Researcher: The target is the laminin G-like domain of human usherin, and the site lies mostly on its strands and partly on neighbouring loops.

Target sequence: MKGIRFIGNGYCKFPSSTHPVNTDFTGIKASFRTKVPEGLIVFAASPGNQEEYFALQLKKGRLYFLFDPQGSPVEVTTTNDHGKQYSDGKWHEIIAIRHQAFGQITLDGIYTGSSAILNGSTVIGDNTGVFLGGLPRSYTILRKDPEIIQKGFVGCLKDVHFMKNYNPSAIWEPLDWQSSEEQINVYNSWEGC

Starting minibinder: MRRLEADILKLDDDVYLIIIFDVDDGGNRRAIAAVQLRGSPEEAQQITAELMEALSELRRRSR

The predicted pose of the binder on its target:
Amino acid sequence: MKGIRFIGNGYCKFPSSTHPVNTDFTGIKASFRTKVPEGLIVFAASPGNQEEYFALQLKKGRLYFLFDPQGSPVEVTTTNDHGKQYSDGKWHEIIAIRHQAFGQITLDGIYTGSSAILNGSTVIGDNTGVFLGGLPRSYTILRKDPEIIQKGFVGCLKDVHFMKNYNPSAIWEPLDWQSSEEQINVYNSWEGC
Amino acid sequence: MRRLEADILKLDDDVYLIIIFDVDDGGNRRAIAAVQLRGSPEEAQQITAELMEALSELRRRSR
Repeated sequence: MKGIRFIGNGYCKFPSSTHPVNTDFTGIKASFRTKVPEGLIVFAASPGNQEEYFALQLKKGRLYFLFDPQGSPVEVTTTNDHGKQYSDGKWHEIIAIRHQAFGQITLDGIYTGSSAILNGSTVIGDNTGVFLGGLPRSYTILRKDPEIIQKGFVGCLKDVHFMKNYNPSAIWEPLDWQSSEEQINVYNSWEGC
Repeated sequence: MRRLEADILKLDDDVYLIIIFDVDDGGNRRAIAAVQLRGSPEEAQQITAELMEALSELRRRSR
């Protein structure tokens, strides 16, 4: 599995099938490294008004997992790390899980946070592609509260995996980088990460 | 019939996430508790069973 370096104005777009349609489960695992405290790492949203979405992003040096299965959005960040900053130039591993309307993240195997909506939709039905590292300039984020960062990620990603459905034998599937539909302003991370 | 269900996810070697759901008569599931633990798959299964029994008992008593 290759790593990719982003410089703030790039992105990789993957087919919508990278995240299954009409699913009550989202699983994202990745390693990231950055010294910039703000940036969009993963984003996918339904067509039209982006009524359903999920995202991973950095804001003020903290990692947030966000999702909305057509209702009240859920925002998850770690709560047991004493406000640790993850834009410290070191590699960090994120595991982000949505099961229905429940979300949990784990950072570096030990820091956790979770949130849930008690009532509401549990399914994310569709998306127009899964974006890593940023979005095209023509792509306007329509969702607000919570804010989705338009700013592209500056740093490195590696070991990106998705878990596409829940079952007792579910496994992390590595992202097929050769399936990308677009790669704009991105670089191999061999020497720069 | 309303009931509790649990799903166990393997997040990494020796790391499990247990999610407990309240399931309504229509089969709709709502997460009501979650536990992440480091342990063996056998420990994860045992802890899941214990959590299910404890939560079921608390539900019966709260009525």

Modeller: All structures and binding changes here are computed, and no measurement confirms them.

Researcher: In the binder's third strand, Ala34 rests on target Phe102, and Gln36 hydrogen-bonds to target Gln104 and Thr106. How is binding affected by A34E with Q36L?

Modeller: Negatively, the prediction says. No reliable pose emerges. Leucine cannot make glutamine's hydrogen bonds, but either substitution could be responsible.

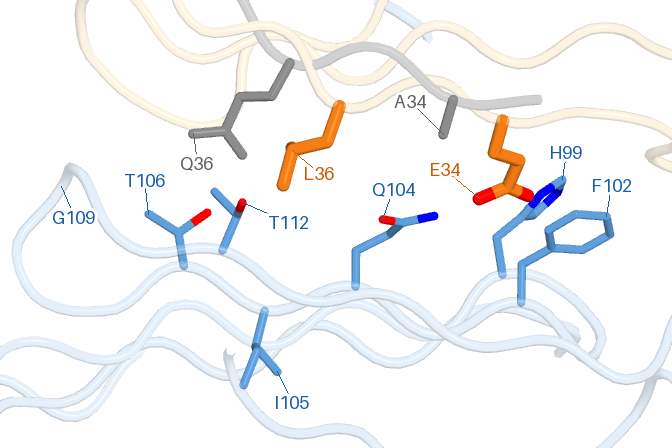
A34E and Q36L near target Phe102, Gln104 and Thr106, with old side chains gray, new ones orange and target residues blue. These views use one predicted model apiece and draw its polar contacts as dashes; the text counts only contacts that most of the models share.

Researcher: First-strand Asp7 hydrogen-bonds to target His99 and lies against it and Tyr166. Is the D7Y variant a better binder?

Modeller: No, it is predicted to be poorer, and its placement is uncertain. Tyrosine may be too large here.

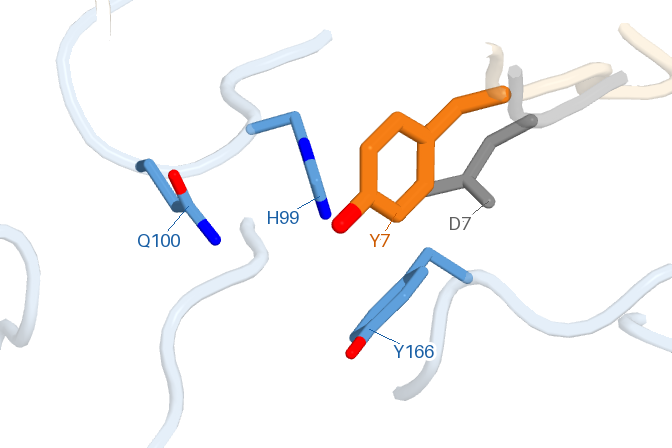
D7Y beside target His99, Gln100 and Tyr166.

Researcher: Describe how D7H, replacing that same aspartate, binds compared with the starting design.

Modeller: More tightly, in the model, so it becomes the incumbent, the best design so far. His7 keeps the hydrogen bond and both packing partners. Its compact ring may fit the target's two rings better.

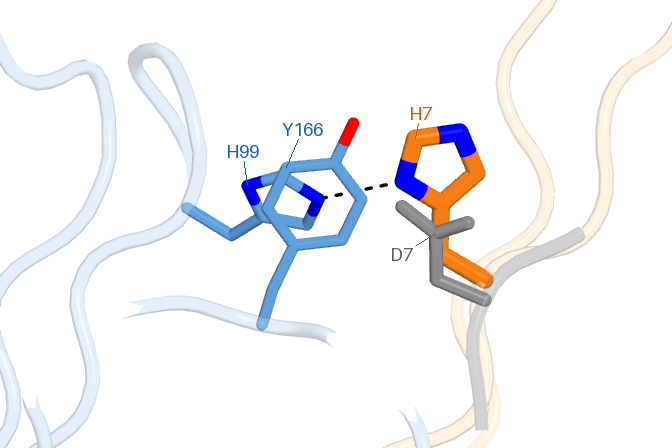
D7H beside target His99 and Tyr166.

Researcher: Binder Val15 has no steady contact, binder Arg29 touches target Gln100, and Ala34 meets Phe102. Would binding be better or worse after V15L, R29K and A34D?

Modeller: Better, by prediction, and all three carry forward. Leu15 grazes target Thr106 and Gly109, while the new lysine stays on Gln100. Asp34 keeps Phe102 and hydrogen-bonds to target Ser114, and binder Arg38 bonds to Gly109's backbone. These bonds may help, though no substitution is isolated.

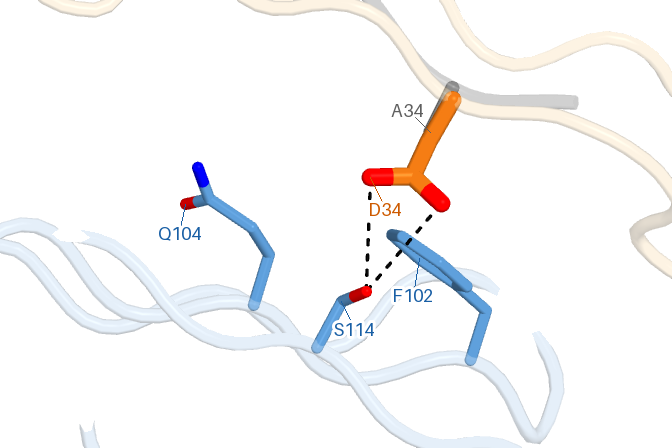
A34D near target Phe102, Gln104 and Ser114.

Researcher: Binder Ile8 only brushes target Tyr166. How would binding shift with I8V?

Modeller: It would probably not shift, so the incumbent stays. Val8 hydrogen-bonds to Tyr166 through the backbone, which presumably works with either side chain.

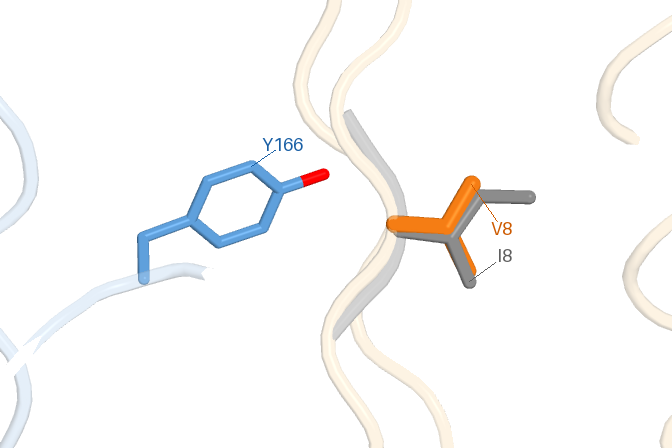
I8V beside target Tyr166.

Researcher: Binder Lys10 grazes target Met163 and Trp172, second-strand Ile19 sits against target His99 and Phe102, and binder Asn28 makes no lasting contact. What do K10P, I19V and N28K do to binding?

Modeller: They are predicted to weaken it. Pro10 meets Met163 and makes a backbone hydrogen bond with Trp172, and Lys28 skims the target around Leu118. Val19 loses His99, while the binder's Phe21 loses target Gln100 and its Gln36 loses Gln104. Shortening residue 19 is a plausible cause.

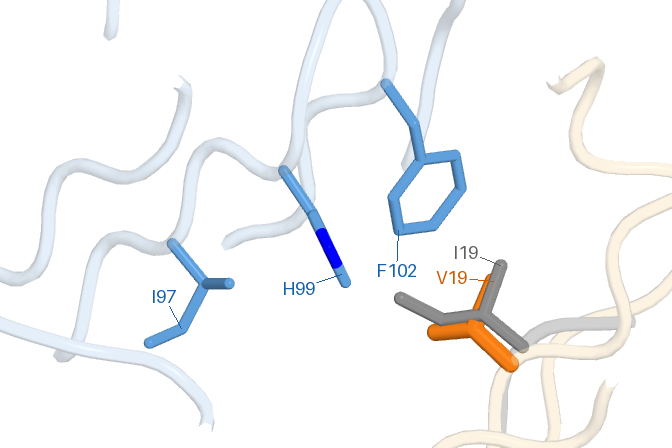
I19V near target Ile97, His99 and Phe102.

Researcher: Does K10P alone, replacing that lightly touching lysine, make a better binder?

Modeller: No, it is modelled as on par with the incumbent. Proline makes the same new contacts, and binder Leu11 gains target Ile97, without net benefit. That points to I19V or N28K for the previous loss.

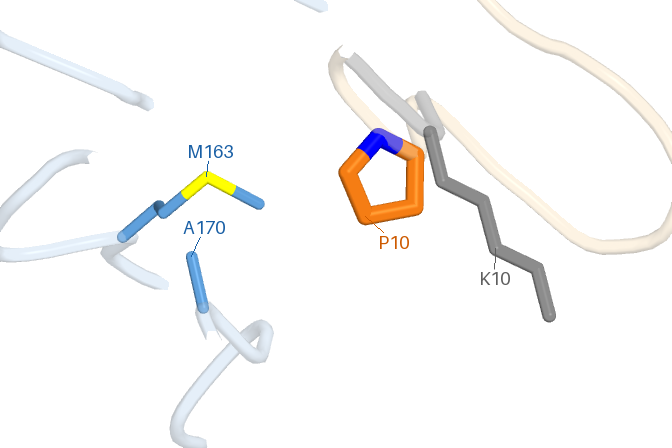
K10P near target Met163 and Ala170.

Researcher: Leu58, in the binder's helix, has no steady target contact. How does L58A compare with the incumbent?

Modeller: It is expected to bind about the same. Alanine is also clear of the interface, which probably explains it.

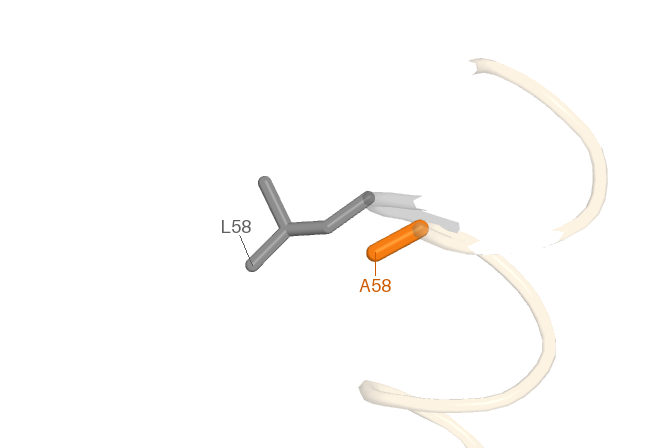
L58A, with no target residue close enough to draw.

Researcher: Back to Ile19, against target His99 and Phe102. Better or worse after I19T?

Modeller: Much worse, the model suggests. Thr19 keeps only His99, and the pose moves. Despite new contacts elsewhere, binder His7 loses His99 and Leu11 loses target Ile95. As with valine, a smaller side chain seems unable to span both rings, and threonine adds polarity.

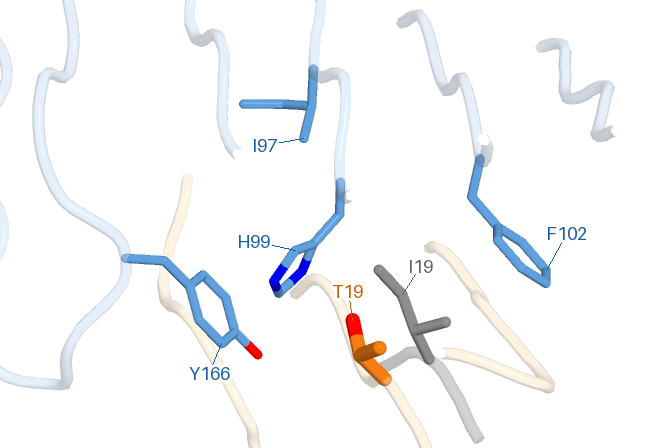
I19T near target Ile97, His99, Phe102 and Tyr166.

Researcher: Second-strand Phe21 lies against target His99 and Gln100. How would F21L shift binding?

Modeller: It would likely weaken sharply. Leu21 hardly reaches His99 and loses Gln100. Hydrophobicity alone seems insufficient without the broad, flat ring.

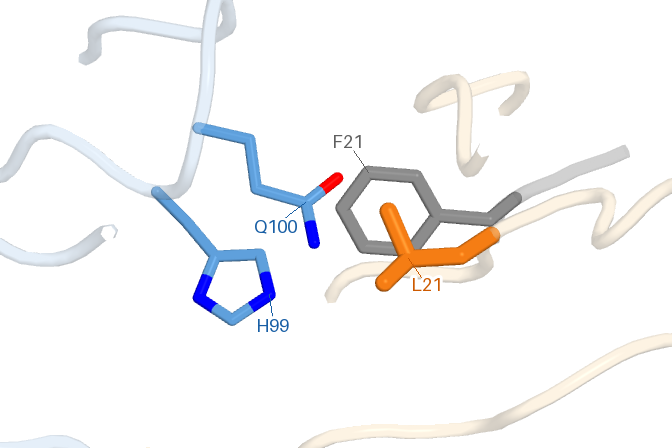
F21L beside target His99 and Gln100.

Researcher: Binder His7 hydrogen-bonds to target His99 and nestles against it and Tyr166. How does H7E affect binding?

Modeller: Negatively, as modelled. Glu7 keeps the bond and Tyr166 but no longer packs against His99. Binder Ile19 also loses His99, and Phe21 loses Gln100. The hydrogen bond apparently needs snug packing around it.

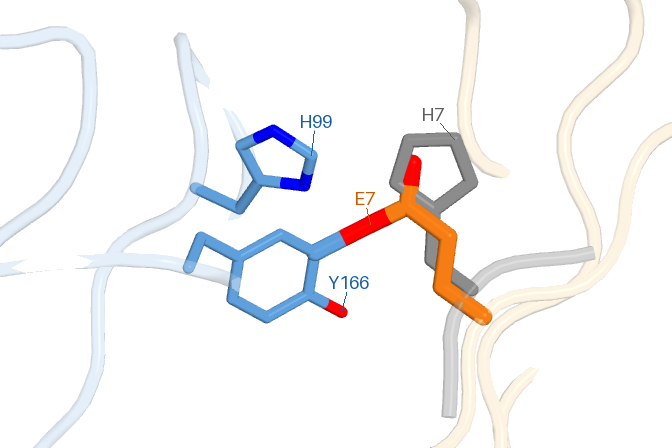
H7E beside target His99 and Tyr166.

Researcher: Binder Leu9 contacts target Phe25 and Tyr166, and binder Arg30 leans on target Leu118. Do L9I and R30I give a better binder?

Modeller: Yes, by prediction, and this variant becomes the incumbent. Ile9 adds target Ile97, and Ile30 keeps Leu118. Binder Leu11 also gains Ile97 and Lys10 makes a backbone bond with Trp172, though Gln36 loses its bond to Gln104. Isoleucine suits strands and nonpolar neighbours, so either substitution may contribute.

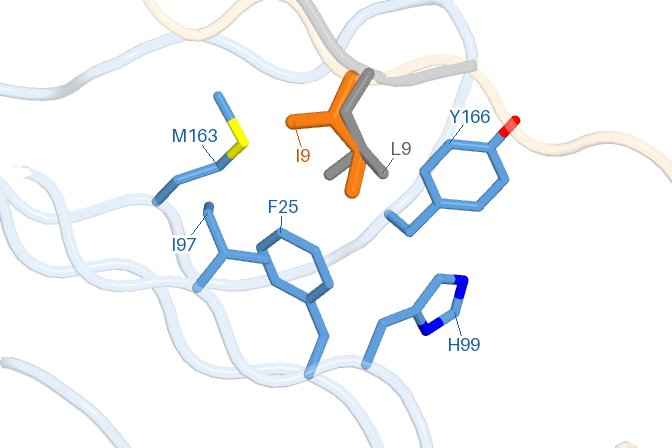
L9I near target Phe25, Ile97 and Tyr166.

Researcher: Binder Asp12 forms a salt bridge with target Lys29 but sits near the like-charged Glu93. Ser56, in the binder's helix, has no steady contact. Describe binding with D12L and S56A.

Modeller: It is predicted to match the incumbent's, so neither is kept. Leu12 settles on target Ile95, and Ala56 stays off the interface. New packing and relief from repulsion may offset the lost salt bridge.

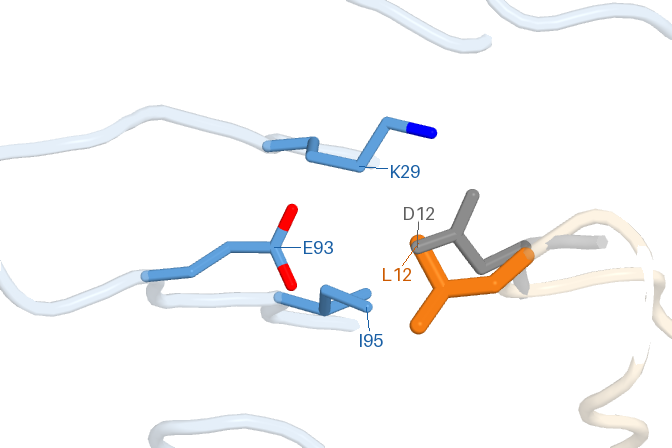
D12L near target Lys29, Glu93 and Ile95.

Researcher: Binder Lys10 has its backbone bond to Trp172, Asp12 its salt bridge, and loop residue Gly26 no steady contact. Better or worse after K10P, D12L and G26N?

Modeller: Neither, it should be similar. Pro10 keeps the bond and adds Met163, Leu12 again finds Ile95, and Asn26 stays clear. Extra nonpolar contact here seems to bring little.

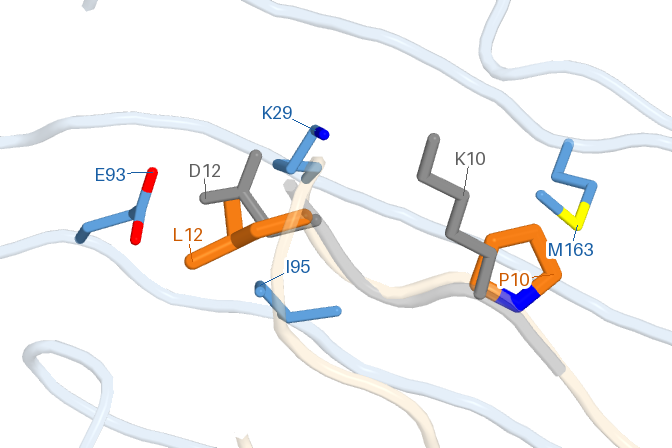
K10P and D12L near target Lys29, Glu93, Ile95 and Met163.

Researcher: Binder Phe21 covers target His99 and Gln100, Ile30 meets Leu118, and Asp34 meets Phe102. How would F21Q, I30L and D34V shift binding?

Modeller: It would probably weaken greatly. Leu30 and Val34 keep their partners, but Gln21 offers only a hydrogen bond to Gln100. Binder His7 loses its bond to His99, and Ile19 its contact there. Given F21L, the missing ring is the main suspect.

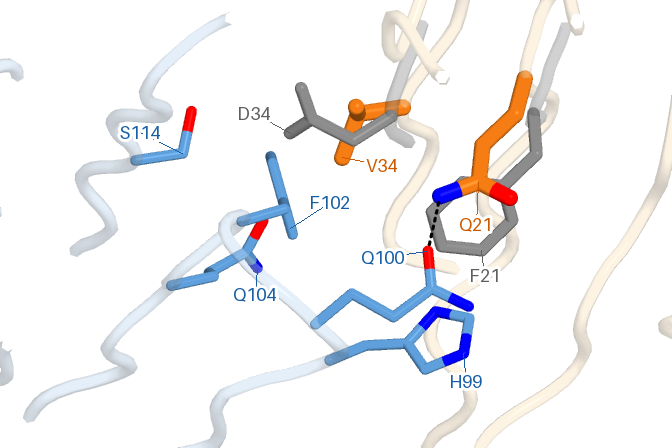
F21Q and D34V near target His99, Gln100 and Phe102.

Researcher: Phe21 and Asp34 have those same partners, and binder Arg38 bonds to target Gly109's backbone. What is the effect of F21Y, D34Y and R38M?

Modeller: Strongly negative, in the prediction. Both tyrosines touch and hydrogen-bond to His99, Tyr21 also bonds to Tyr166, and Met38 trades Gly109 for target Ile110. However, binder His7 loses His99, and Ile8 loses its backbone bond to Tyr166. The tyrosines may displace the first strand, though the blame cannot be divided.

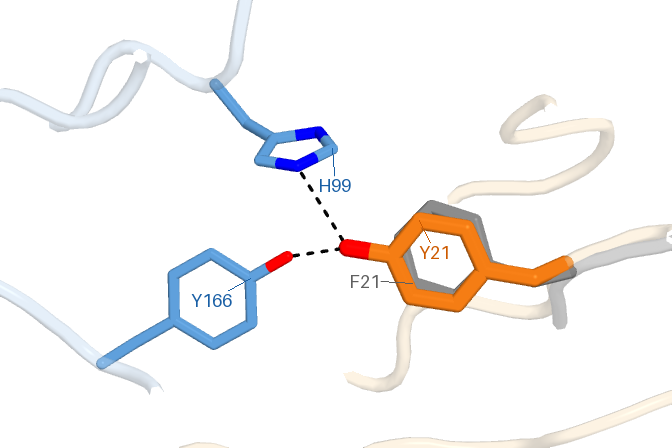
F21Y near target His99 and Tyr166, with the old binder laid onto the new pose.

Researcher: Binder Leu11 lies on target Ile95 and Ile97, with backbone bonds to target Lys29 and Trp172. Phe21 covers His99 and Gln100, and Asp34 meets Phe102. Do L11E, F21Q and D34M make a better binder?

Modeller: No, a far poorer one is predicted, with no dependable pose. A charge against two isoleucines is probably costly, but the ring at 21 is gone too, so the cause is unresolved.

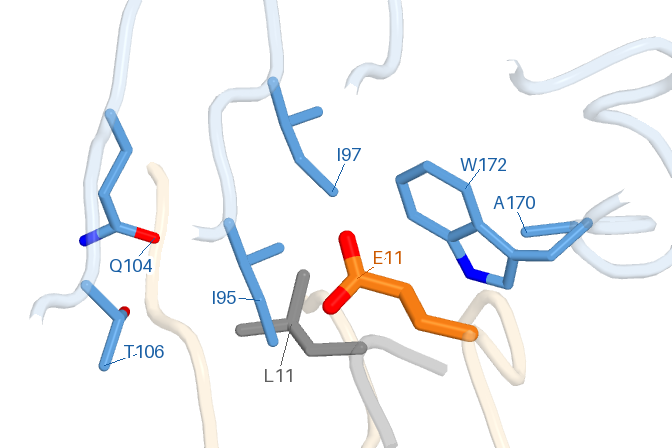
L11E near target Ile95, Ile97 and Trp172.

Researcher: Which design is best overall?

Modeller: The incumbent, carrying D7H, L9I, V15L, R29K, R30I and A34D. It is predicted to bind far better than the start, with a confidently modelled interface.

Final sequence: MRRLEAHIIKLDDDLYLIIIFDVDDGGNKIAIADVQLRGSPEEAQQITAELMEALSELRRRSR

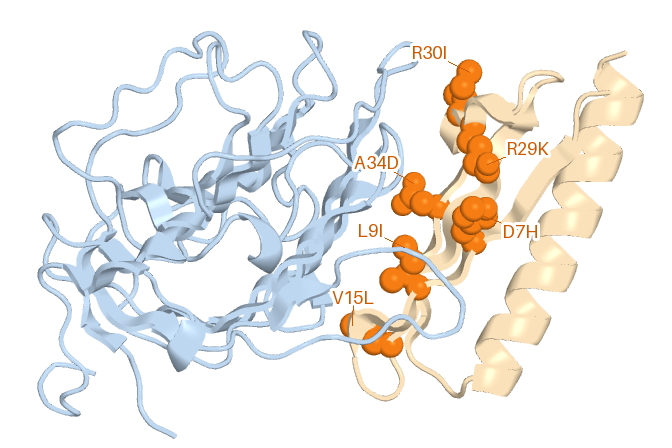
The final complex, target pale blue and binder pale orange, with side chains changed from the start as orange spheres.

Researcher: What does this target want from a binder?

Modeller: The predictions favor close packing around target His99, with binder histidine at 7, isoleucine at 19 reaching Phe102 as well, and phenylalanine at 21. They favor a first strand whose backbone bonds to target Tyr166, Trp172 and Lys29, while nonpolar Ile9 and Leu11 cover target Phe25, Ile95 and Ile97.

In the binder's third strand, the preferred design has isoleucine at 30 against target Leu118, a short side chain at 34 beside Phe102, and hydrogen-bonding groups at 36 and 38, though these were only changed in combination. Binder positions 8, 10 and 12 tolerate the substitutions tried. The predictions argue against tyrosine or glutamate at 7, a smaller or polar residue at 19, replacing Phe21 and, less certainly, a charge at 11.